User: The target is a DUF4279 domain-containing protein from Burkholderiales.

Target sequence: MPALSRAIATLRFQSPDMDPDEITNALGVPPDALQRRGELIPTKGPSGSRIAKFGMWRLHAVEAVPGALNRQVAELLARLNPDVTVWAALTRKHKADLFCGWFMAESNEGEDISPHTLSELGRRGVALSLDIYAPEPDA

Starting nanobody, numbered sequentially: QVQLQESGGGLVQAGGSLRLSCAASGSSISKNAVGWYRQAPGKQREFVAISFYEWTDYAGSVKGRFTISRDNAKNTVYLQMNSLEPEDTAVYYCNVDDYDDEYWGQGTQVTVSA

Computed backbone of the complex, before any changes:
């Protein structure tokens, strides 16, 4: 089974009226991107912008080639407040996930998500979200 | 990319009800903010209702009369409109907002006669 070719992993918090500064203050690290409901956000749409419909806070894992989702998760969490009671307070109010864009290069790929990674995400109330992309078709 | 198709508009008398549907294709909308907007002739497009996970919100003018809901298995969002008033007359648009993009339907006309 070929290993994970390329993955982008992002920790995300989302809710309608979130103040992203709450997340930063609780977890101790500024985000790579944030938005507040009602803000004007650049977009690919015809107008070039949109009004944000919900609050969001995003922090990217360091990219790994080949993909190393367990390591990427561990490196992200190591930078953040380890206190799971802080995480519980946040995840009770906001949806939280570890978003993984999985870009396949082979017709099949696989990666173990370790018991440790699953436990660390679960203890924090963080879902694992996979967005898996098939390889480009042969031309 | 998400394609959206609204339906269920029409002519109704004041006090009546309609249910709008917005069918999405191309991608699942289960984790997206999904909403309804409307535009009356000569006016700006205005917010009506939004659904995001378990959260919903409404414009003050429709609160208590309109209900947004979704059926993720059918990749569809609904707007139940009760106690319709002539000022509800507009083209109603479905909107899906993901992290980097937003998508609009073509709209469905709702006309409420006195």
């Amino acid at each position: 089974m070929p290993a994970l070719s390329r993955a982008i992993a992002t920790l995300r918090f989302q809710s309608p009226d979130m103040d992203p500064d709450e997340i930063t203050n609780a977890l101790g690290v500024p985000p790579d991107a944030l938005q507040r409901r009602g803000e004007l956000i650049p977009t690919k749409g015809p107008s070039g912008s949109r009004i944000a419909k919900f609050g969001m806070w995003r922090l990217h894992a360091v990219e790994a080639v080949p993909g190393a989702l367990n390591r990427q998760v561990a490196e992200l969490l190591a930078r953040l407040n380890p206190d799971v009671t802080v995480w519980a307070a946040l995840t009770r109010k906001h949806k939280a996930d570890l978003f993984c864009g999985w870009f396949m290069a082979e017709s099949n790929e696989g990666e173990d998500i370790s018991p440790h990674t699953l436990s660390e995400l679960g203890r924090r109330g963080v879902a694992l979200s996979l967005d898996i992309y098939a390889p480009e078709p042969d031309a | 990319q998400v394609q959206l198709q609204e339906s269920g508009g029409g002519l109704v008398q004041a006090g009546g009800s309609l249910r709008l549907s917005c069918a999405a294709s191309g991608s699942s909308i289960s984790k997206n903010a999904v909403g309804w907007y409307r535009q009356a002739p000569g006016k700006q497009r205005e917010f009506v209702a939004i659904s995001f996970y378990e959260w919903t919100d409404y414009a003050g003018s429709v609160k208590g009369r309109f209900t947004i809901s979704r059926d993720n298995a059918k990749n569809t969002v609904y707007l139940q409109m009760n106690s319709l008033e002539p000022e509800d007359t507009a083209v109603y648009y479905c909107n899906v907002d993901d992290y980097d993009d937003e998508y609009w339907g073509q709209g469905t006309q709702v006309t409420v006669s006195a």

Expert: The structures and binding changes discussed here are all computed predictions, not measurements.

User: The first step is E102D in CDR3, where Glu102 lies against the target's Arg50 and forms a salt bridge with its Lys53. Is this variant worth synthesizing for tighter binding?

Expert: No, it is predicted to bind worse. Asp102 keeps the same interactions despite being shorter, so the contacts don't explain the drop. The starting design remains the baseline.

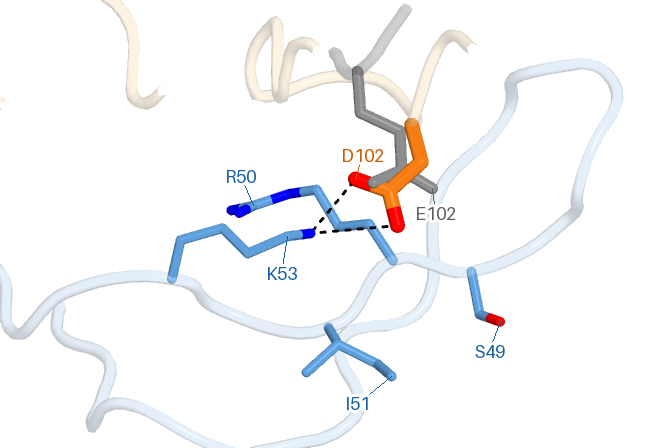
E102D beside the target's Arg50 and Lys53, with the old side chain gray, the new one orange and target residues blue. The close-ups each come from a single predicted structure, whose polar contacts are dashed; only those that persist from model to model count as bonds in the text.

User: In CDR1, Lys31 hydrogen-bonds to the target's Ser129. Is K31W likely to harm binding?

Expert: No, the prediction is that it helps. Trp31 retains a hydrogen bond to Ser129 and settles against the target's Phe99, Ser129, Leu130 and Asp131. Its broad ring probably buries strand surface that the slender lysine leaves exposed. K31W joins the baseline.

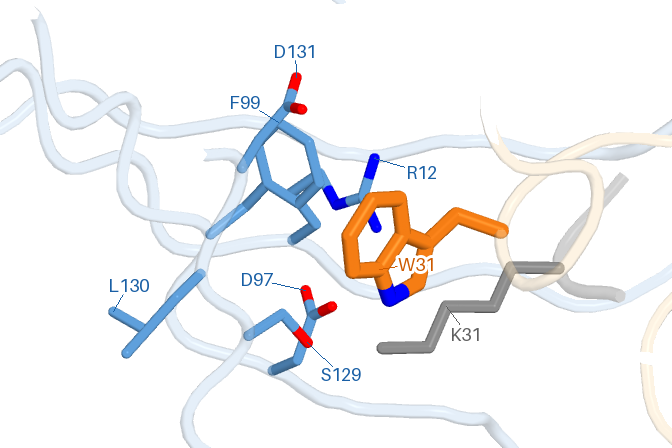
K31W with the target's Phe99, Ser129, Leu130 and Asp131.

User: On this baseline, Glu102 still meets the target's Arg50 and Lys53. Tell me plainly whether E102D helps or harms now.

Expert: Neither, really, in the prediction. The contacts are again preserved, so the earlier penalty may depend on context or reflect uncertainty in the modelling. Glu102 stays.

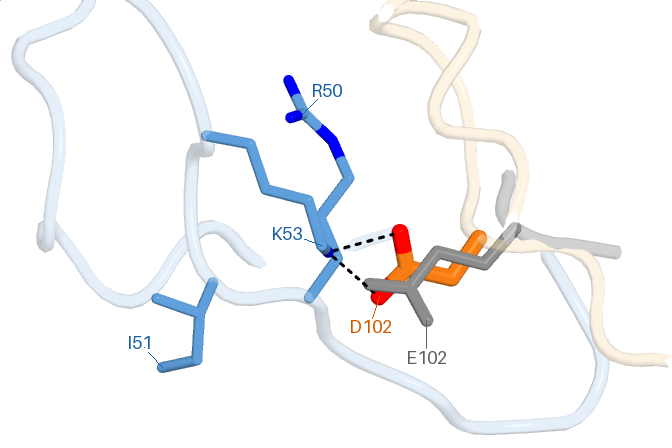
E102D near the target's Arg50, Ile51 and Lys53.

User: Asp100 in CDR3 only grazes the target's Thr43. Is my colleague right that D100N binds more poorly than the baseline?

Expert: No, predicted binding is comparable. Asn100 brushes the target's Thr43 and Arg50, and with so little contact, the lost charge probably matters little. The baseline is unchanged.

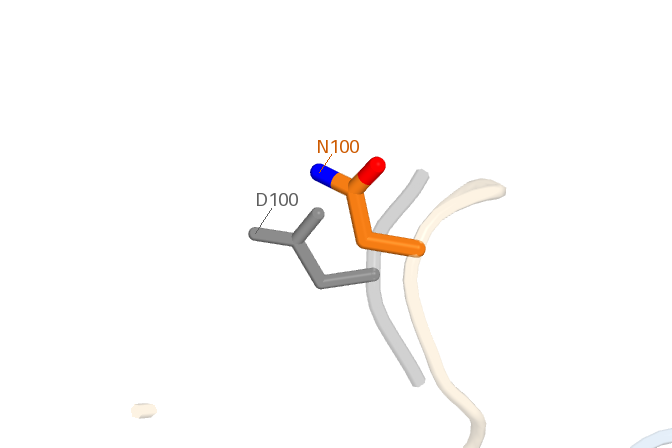
D100N, with no target residue close enough to be drawn.

User: Back at Glu102, with its contacts to the target's Arg50 and Lys53, state whether E102Q is favourable or unfavourable.

Expert: Neither; it looks neutral in the model. Gln102 stays against Arg50, trades the Lys53 salt bridge for a hydrogen bond, and makes a backbone hydrogen bond with the target's Ser47. The binder's Asp101 also gains a hydrogen bond to the target's Thr43. These may offset the lost charge pairing, but the substitution is not kept.

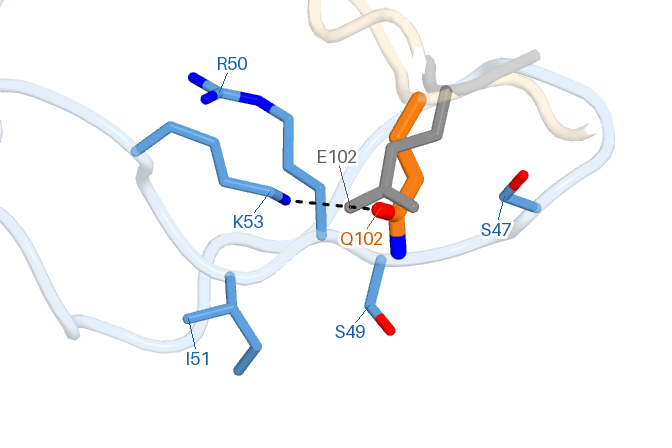
E102Q among the target's Ser47, Arg50 and Lys53.

User: Tyr53 in CDR2 rests on the target's Lys95. What happens to binding with Y53V?

Expert: It is expected to stay level. Val53 touches Lys95 and the target's Gln14. Nearby, Gln14 loses contact with the binder's Phe52 and gains it with Trp55, while the binder's Asp101 hydrogen-bonds to the backbone of the target's Gly45. A smaller nonpolar group seems sufficient here, though without an advantage, so Tyr53 remains.

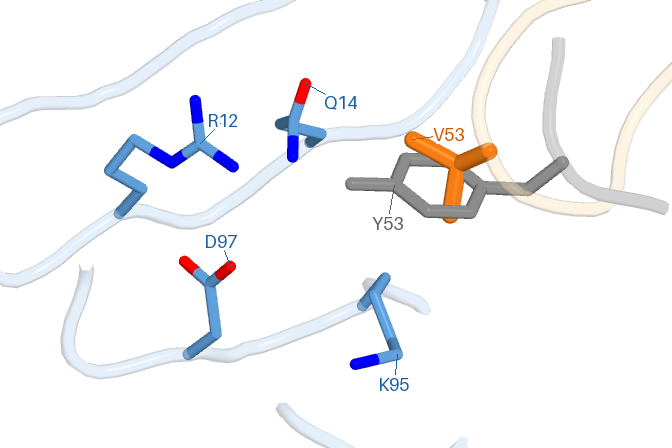
Y53V with the target's Gln14 and Lys95.

User: Trp55, also in CDR2, lies across the target's Ser15, Pro16 and Lys95. Is W55Q worth making if I want tighter binding?

Expert: No, it is predicted to bind far worse. Gln55 keeps Pro16 and hydrogen-bonds to the backbone of the target's Lys93, but loses Ser15 and Lys95. Salt bridges also disappear between the binder's Glu54 and Lys95, and between the binder's Asp97 and the target's Lys53. The binder's Asp57 ends up near the like-charged target Asp17. The large ring probably both covers this patch and steadies its neighbours, so Trp55 is retained.

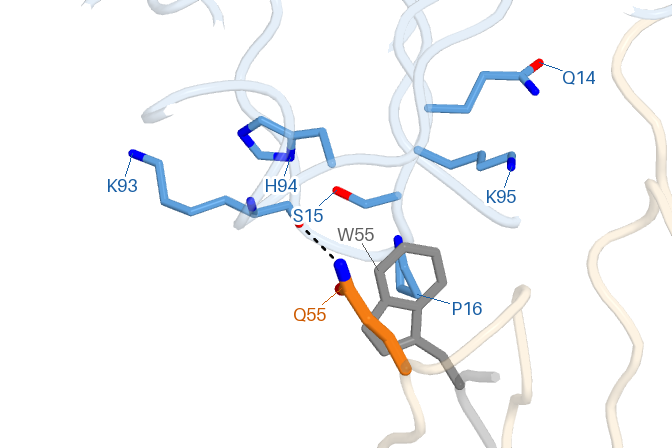
W55Q near the target's Ser15, Pro16, Lys93 and Lys95.

User: Ala33 in CDR1 sits against the target's Lys53 and Phe54. Would A33L be harmful?

Expert: Yes, likely harmful according to the prediction. Leu33 touches the same residues, and the binder's Tyr53 gains a hydrogen bond to the target's Gln14. The contacts show no clear cause, though leucine may be too bulky for a space that suits a methyl group. Ala33 stays.

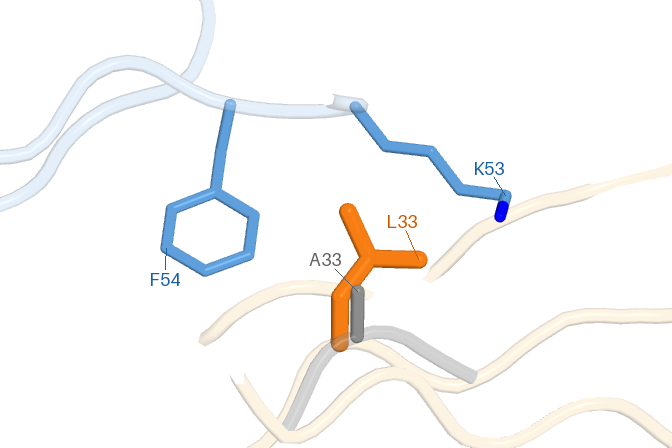
A33L against the target's Lys53 and Phe54.

User: Phe52 in CDR2 contacts the target's Gln14, Ser15 and Phe54. Put plainly, does F52V help or harm?

Expert: It harms predicted binding. Val52 reaches only Phe54, which the binder's Tyr99 now also touches. Valine is presumably too short to span the gap to Gln14 and Ser15 as the phenyl ring does. The baseline keeps Phe52.

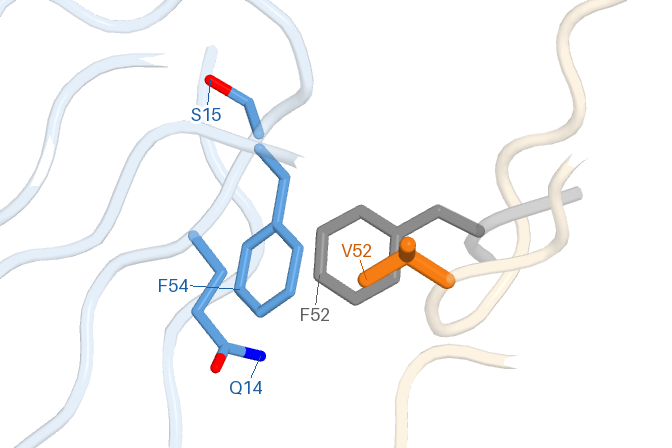
F52V with the target's Gln14, Ser15 and Phe54.

User: The binder's Asp97, in CDR3, forms salt bridges with the target's Arg50 and Lys53 and lies against that lysine. My colleague thinks D97E weakens binding. Do you agree?

Expert: No, modelled binding is about the same. Glu97 keeps the salt bridges, nestles against the target's Arg50, Lys53 and Phe54, and hydrogen-bonds to its Gln35 and Lys53 backbone. The binder's Asp100 also pairs with the target's Arg58. The added contacts bring no clear gain, perhaps because either acid already supplies the charge that suits this basic patch. Asp97 remains.

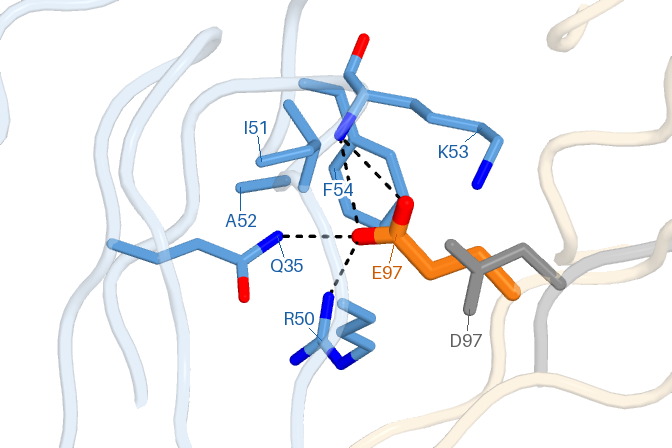
D97E among the target's Gln35, Arg50, Lys53 and Phe54.

User: Returning to Trp55, which covers the target's Ser15, Pro16 and Lys95, is W55T favourable or unfavourable?

Expert: Strongly unfavourable in the prediction. Thr55 holds only Pro16. The binder's Glu54 again loses its salt bridge to Lys95, and its Trp31 loses the target's Asp131. A new hydrogen bond from the binder's Tyr53 to the target's Arg12 does not compensate. As with glutamine, a smaller polar residue seems unable to replace the ring's broad surface. Trp55 stays.

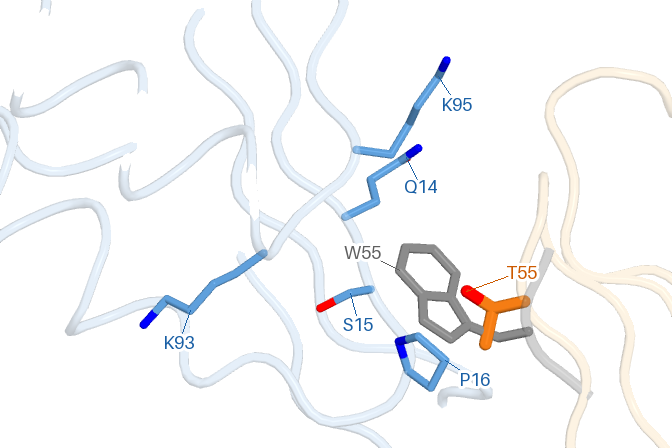
W55T near the target's Ser15, Pro16 and Lys95.

User: Asp101 in CDR3 just skims the target's Thr43 and Gly45. What does D101T do to binding?

Expert: Predicted binding holds level. Thr101 has no consistent contact with the target, while the binder's Tyr53 gains a hydrogen bond to the target's Gln14. The aspartate probably contributes little to begin with. The substitution is not carried forward.

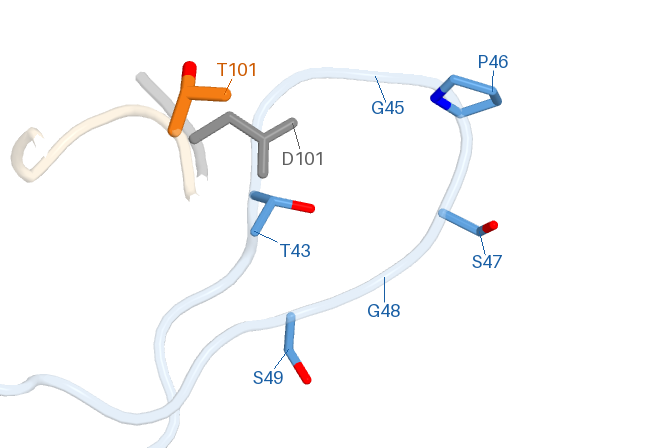
D101T beside the target's loop from Thr43 to Ser49.

User: Ile50 in CDR2 leans on the target's Lys53. Is I50L worth synthesizing for tighter binding?

Expert: Probably not; binding looks unchanged in the model. Leu50 makes only glancing contact with the target's Arg37 and Lys53. Rearranging an aliphatic side chain of the same size apparently adds nothing useful, so the baseline stands.

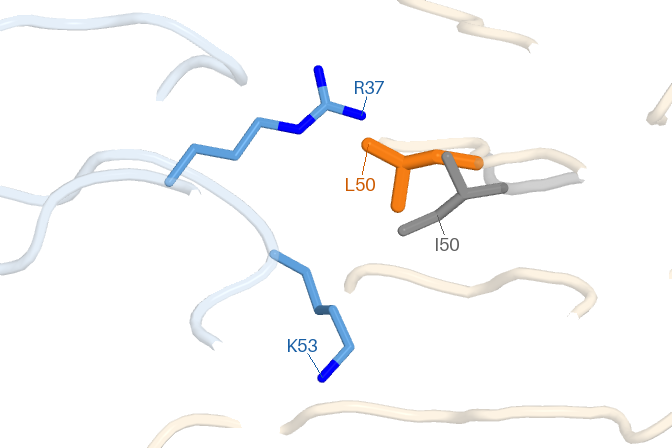
I50L with the target's Arg37 and Lys53.

User: Is I50Y, replacing that same isoleucine against the target's Lys53, likely to be harmful?

Expert: No, it is expected to be beneficial. Tyr50 lies against the target's Pro16, Arg37 and Lys53, and hydrogen-bonds to the Lys53 backbone. The ring probably fills space that isoleucine and leucine cannot, and its hydroxyl offers a polar anchor that both lack. I50Y joins K31W in the baseline.

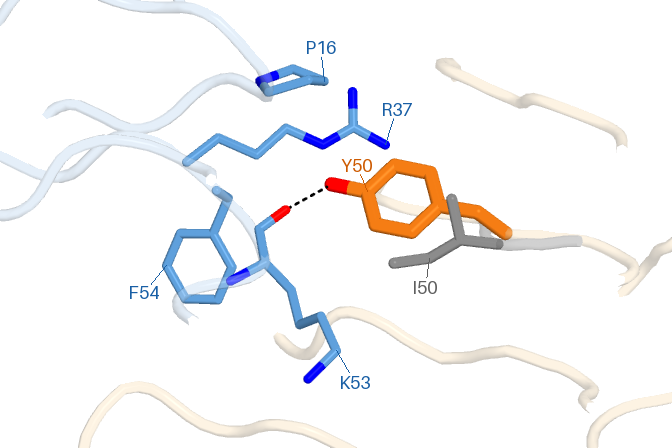
I50Y among the target's Pro16, Arg37, Lys53 and Phe54.

User: In this baseline, Asp100 makes a backbone hydrogen bond with the target's Arg50. Does D100E help or harm?

Expert: Neither, as far as the prediction goes. Glu100 loses that bond and only lightly touches the target's Thr43 and Arg50. Together with the asparagine result, this suggests that little depends on this side chain. Asp100 is kept.

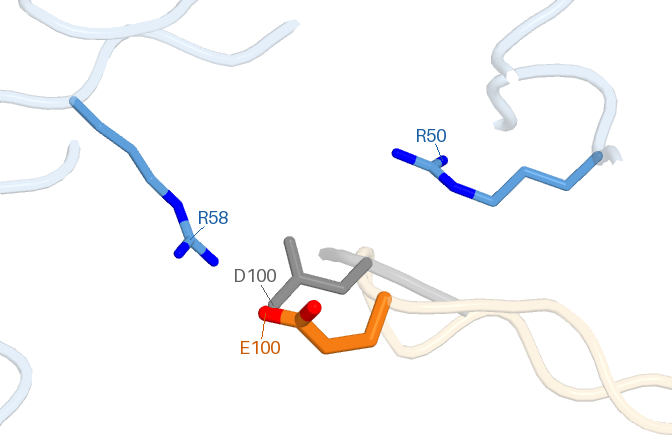
D100E near the target's Arg50 and Arg58.

User: Phe52 now touches the target's Gln14, Ser15, Pro16 and Phe54. My colleague expects F52Y to bind more poorly than the baseline. What is your opinion?

Expert: The prediction agrees with your colleague. Tyr52 hydrogen-bonds to Gln14 and still touches Phe54, but loses Ser15 and Pro16. The binder's Tyr50 loses the target's Pro16 and Arg37, and its Ala33 loses Phe54. New contacts from the binder's Tyr53 to the target's Arg12, and from Trp55 to Gln14, don't make up for this. The hydroxyl may shift the ring and disturb its neighbours. Since valine also fares worse, phenylalanine appears to be a close fit, and it stays.

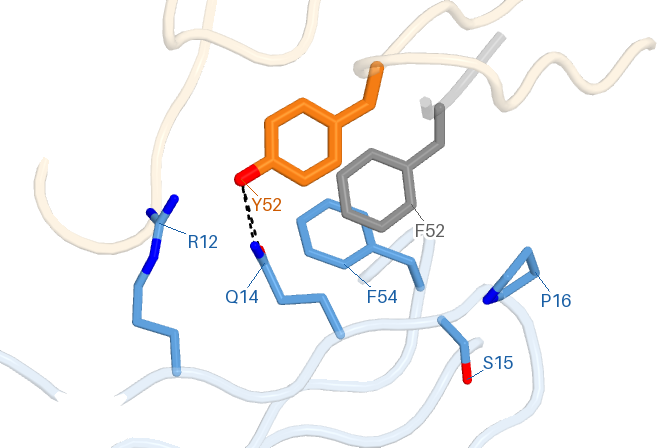
F52Y with the target's Gln14, Ser15, Pro16 and Phe54.

User: Which design is best overall, and what does this target want from a binder?

Expert: The best carries K31W and I50Y. It has a confidently modelled interface and is predicted to bind better than the starting nanobody.

Final sequence: QVQLQESGGGLVQAGGSLRLSCAASGSSISWNAVGWYRQAPGKQREFVAYSFYEWTDYAGSVKGRFTISRDNAKNTVYLQMNSLEPEDTAVYYCNVDDYDDEYWGQGTQVTVSA

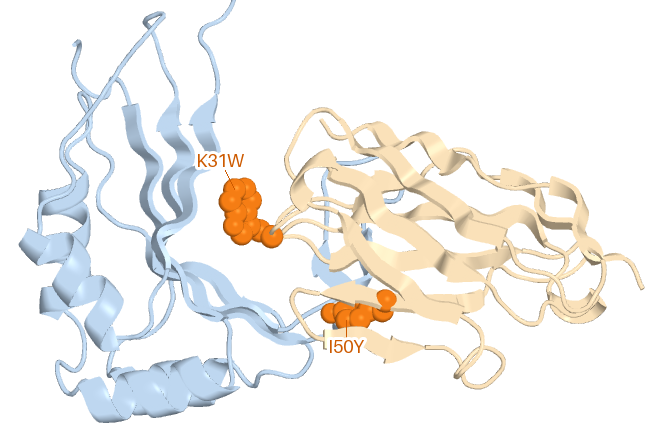
The whole final complex, with the target pale blue, the binder pale orange and the substituted side chains as orange spheres.

The predictions favor aromatic side chains in CDR1 and CDR2. Binder position 31 benefits from tryptophan over the target's Phe99 and Ser129 to Asp131. Position 50 benefits from tyrosine, reaching the target's Pro16, Arg37 and Lys53 backbone. Position 52 prefers phenylalanine between the target's Gln14 to Pro16 stretch and Phe54. Trp55, over the target's Ser15, Pro16, His94 and Lys95, is the costliest to replace among the positions tested.

Around these rings, binder acids meet target bases: Glu54 with Lys95, Asp57 with Arg37, Asp97 with Arg50, and Glu102 with Lys53. The first two are untested, position 97 accepts either acid, and position 102 tolerates glutamine. Binder positions 53, 100 and 101 accept the substitutions tried without gaining from them.

The predictions argue against smaller polar residues at binder position 55, valine or tyrosine at 52, leucine in place of the small Ala33 and, less certainly, aspartate at 102.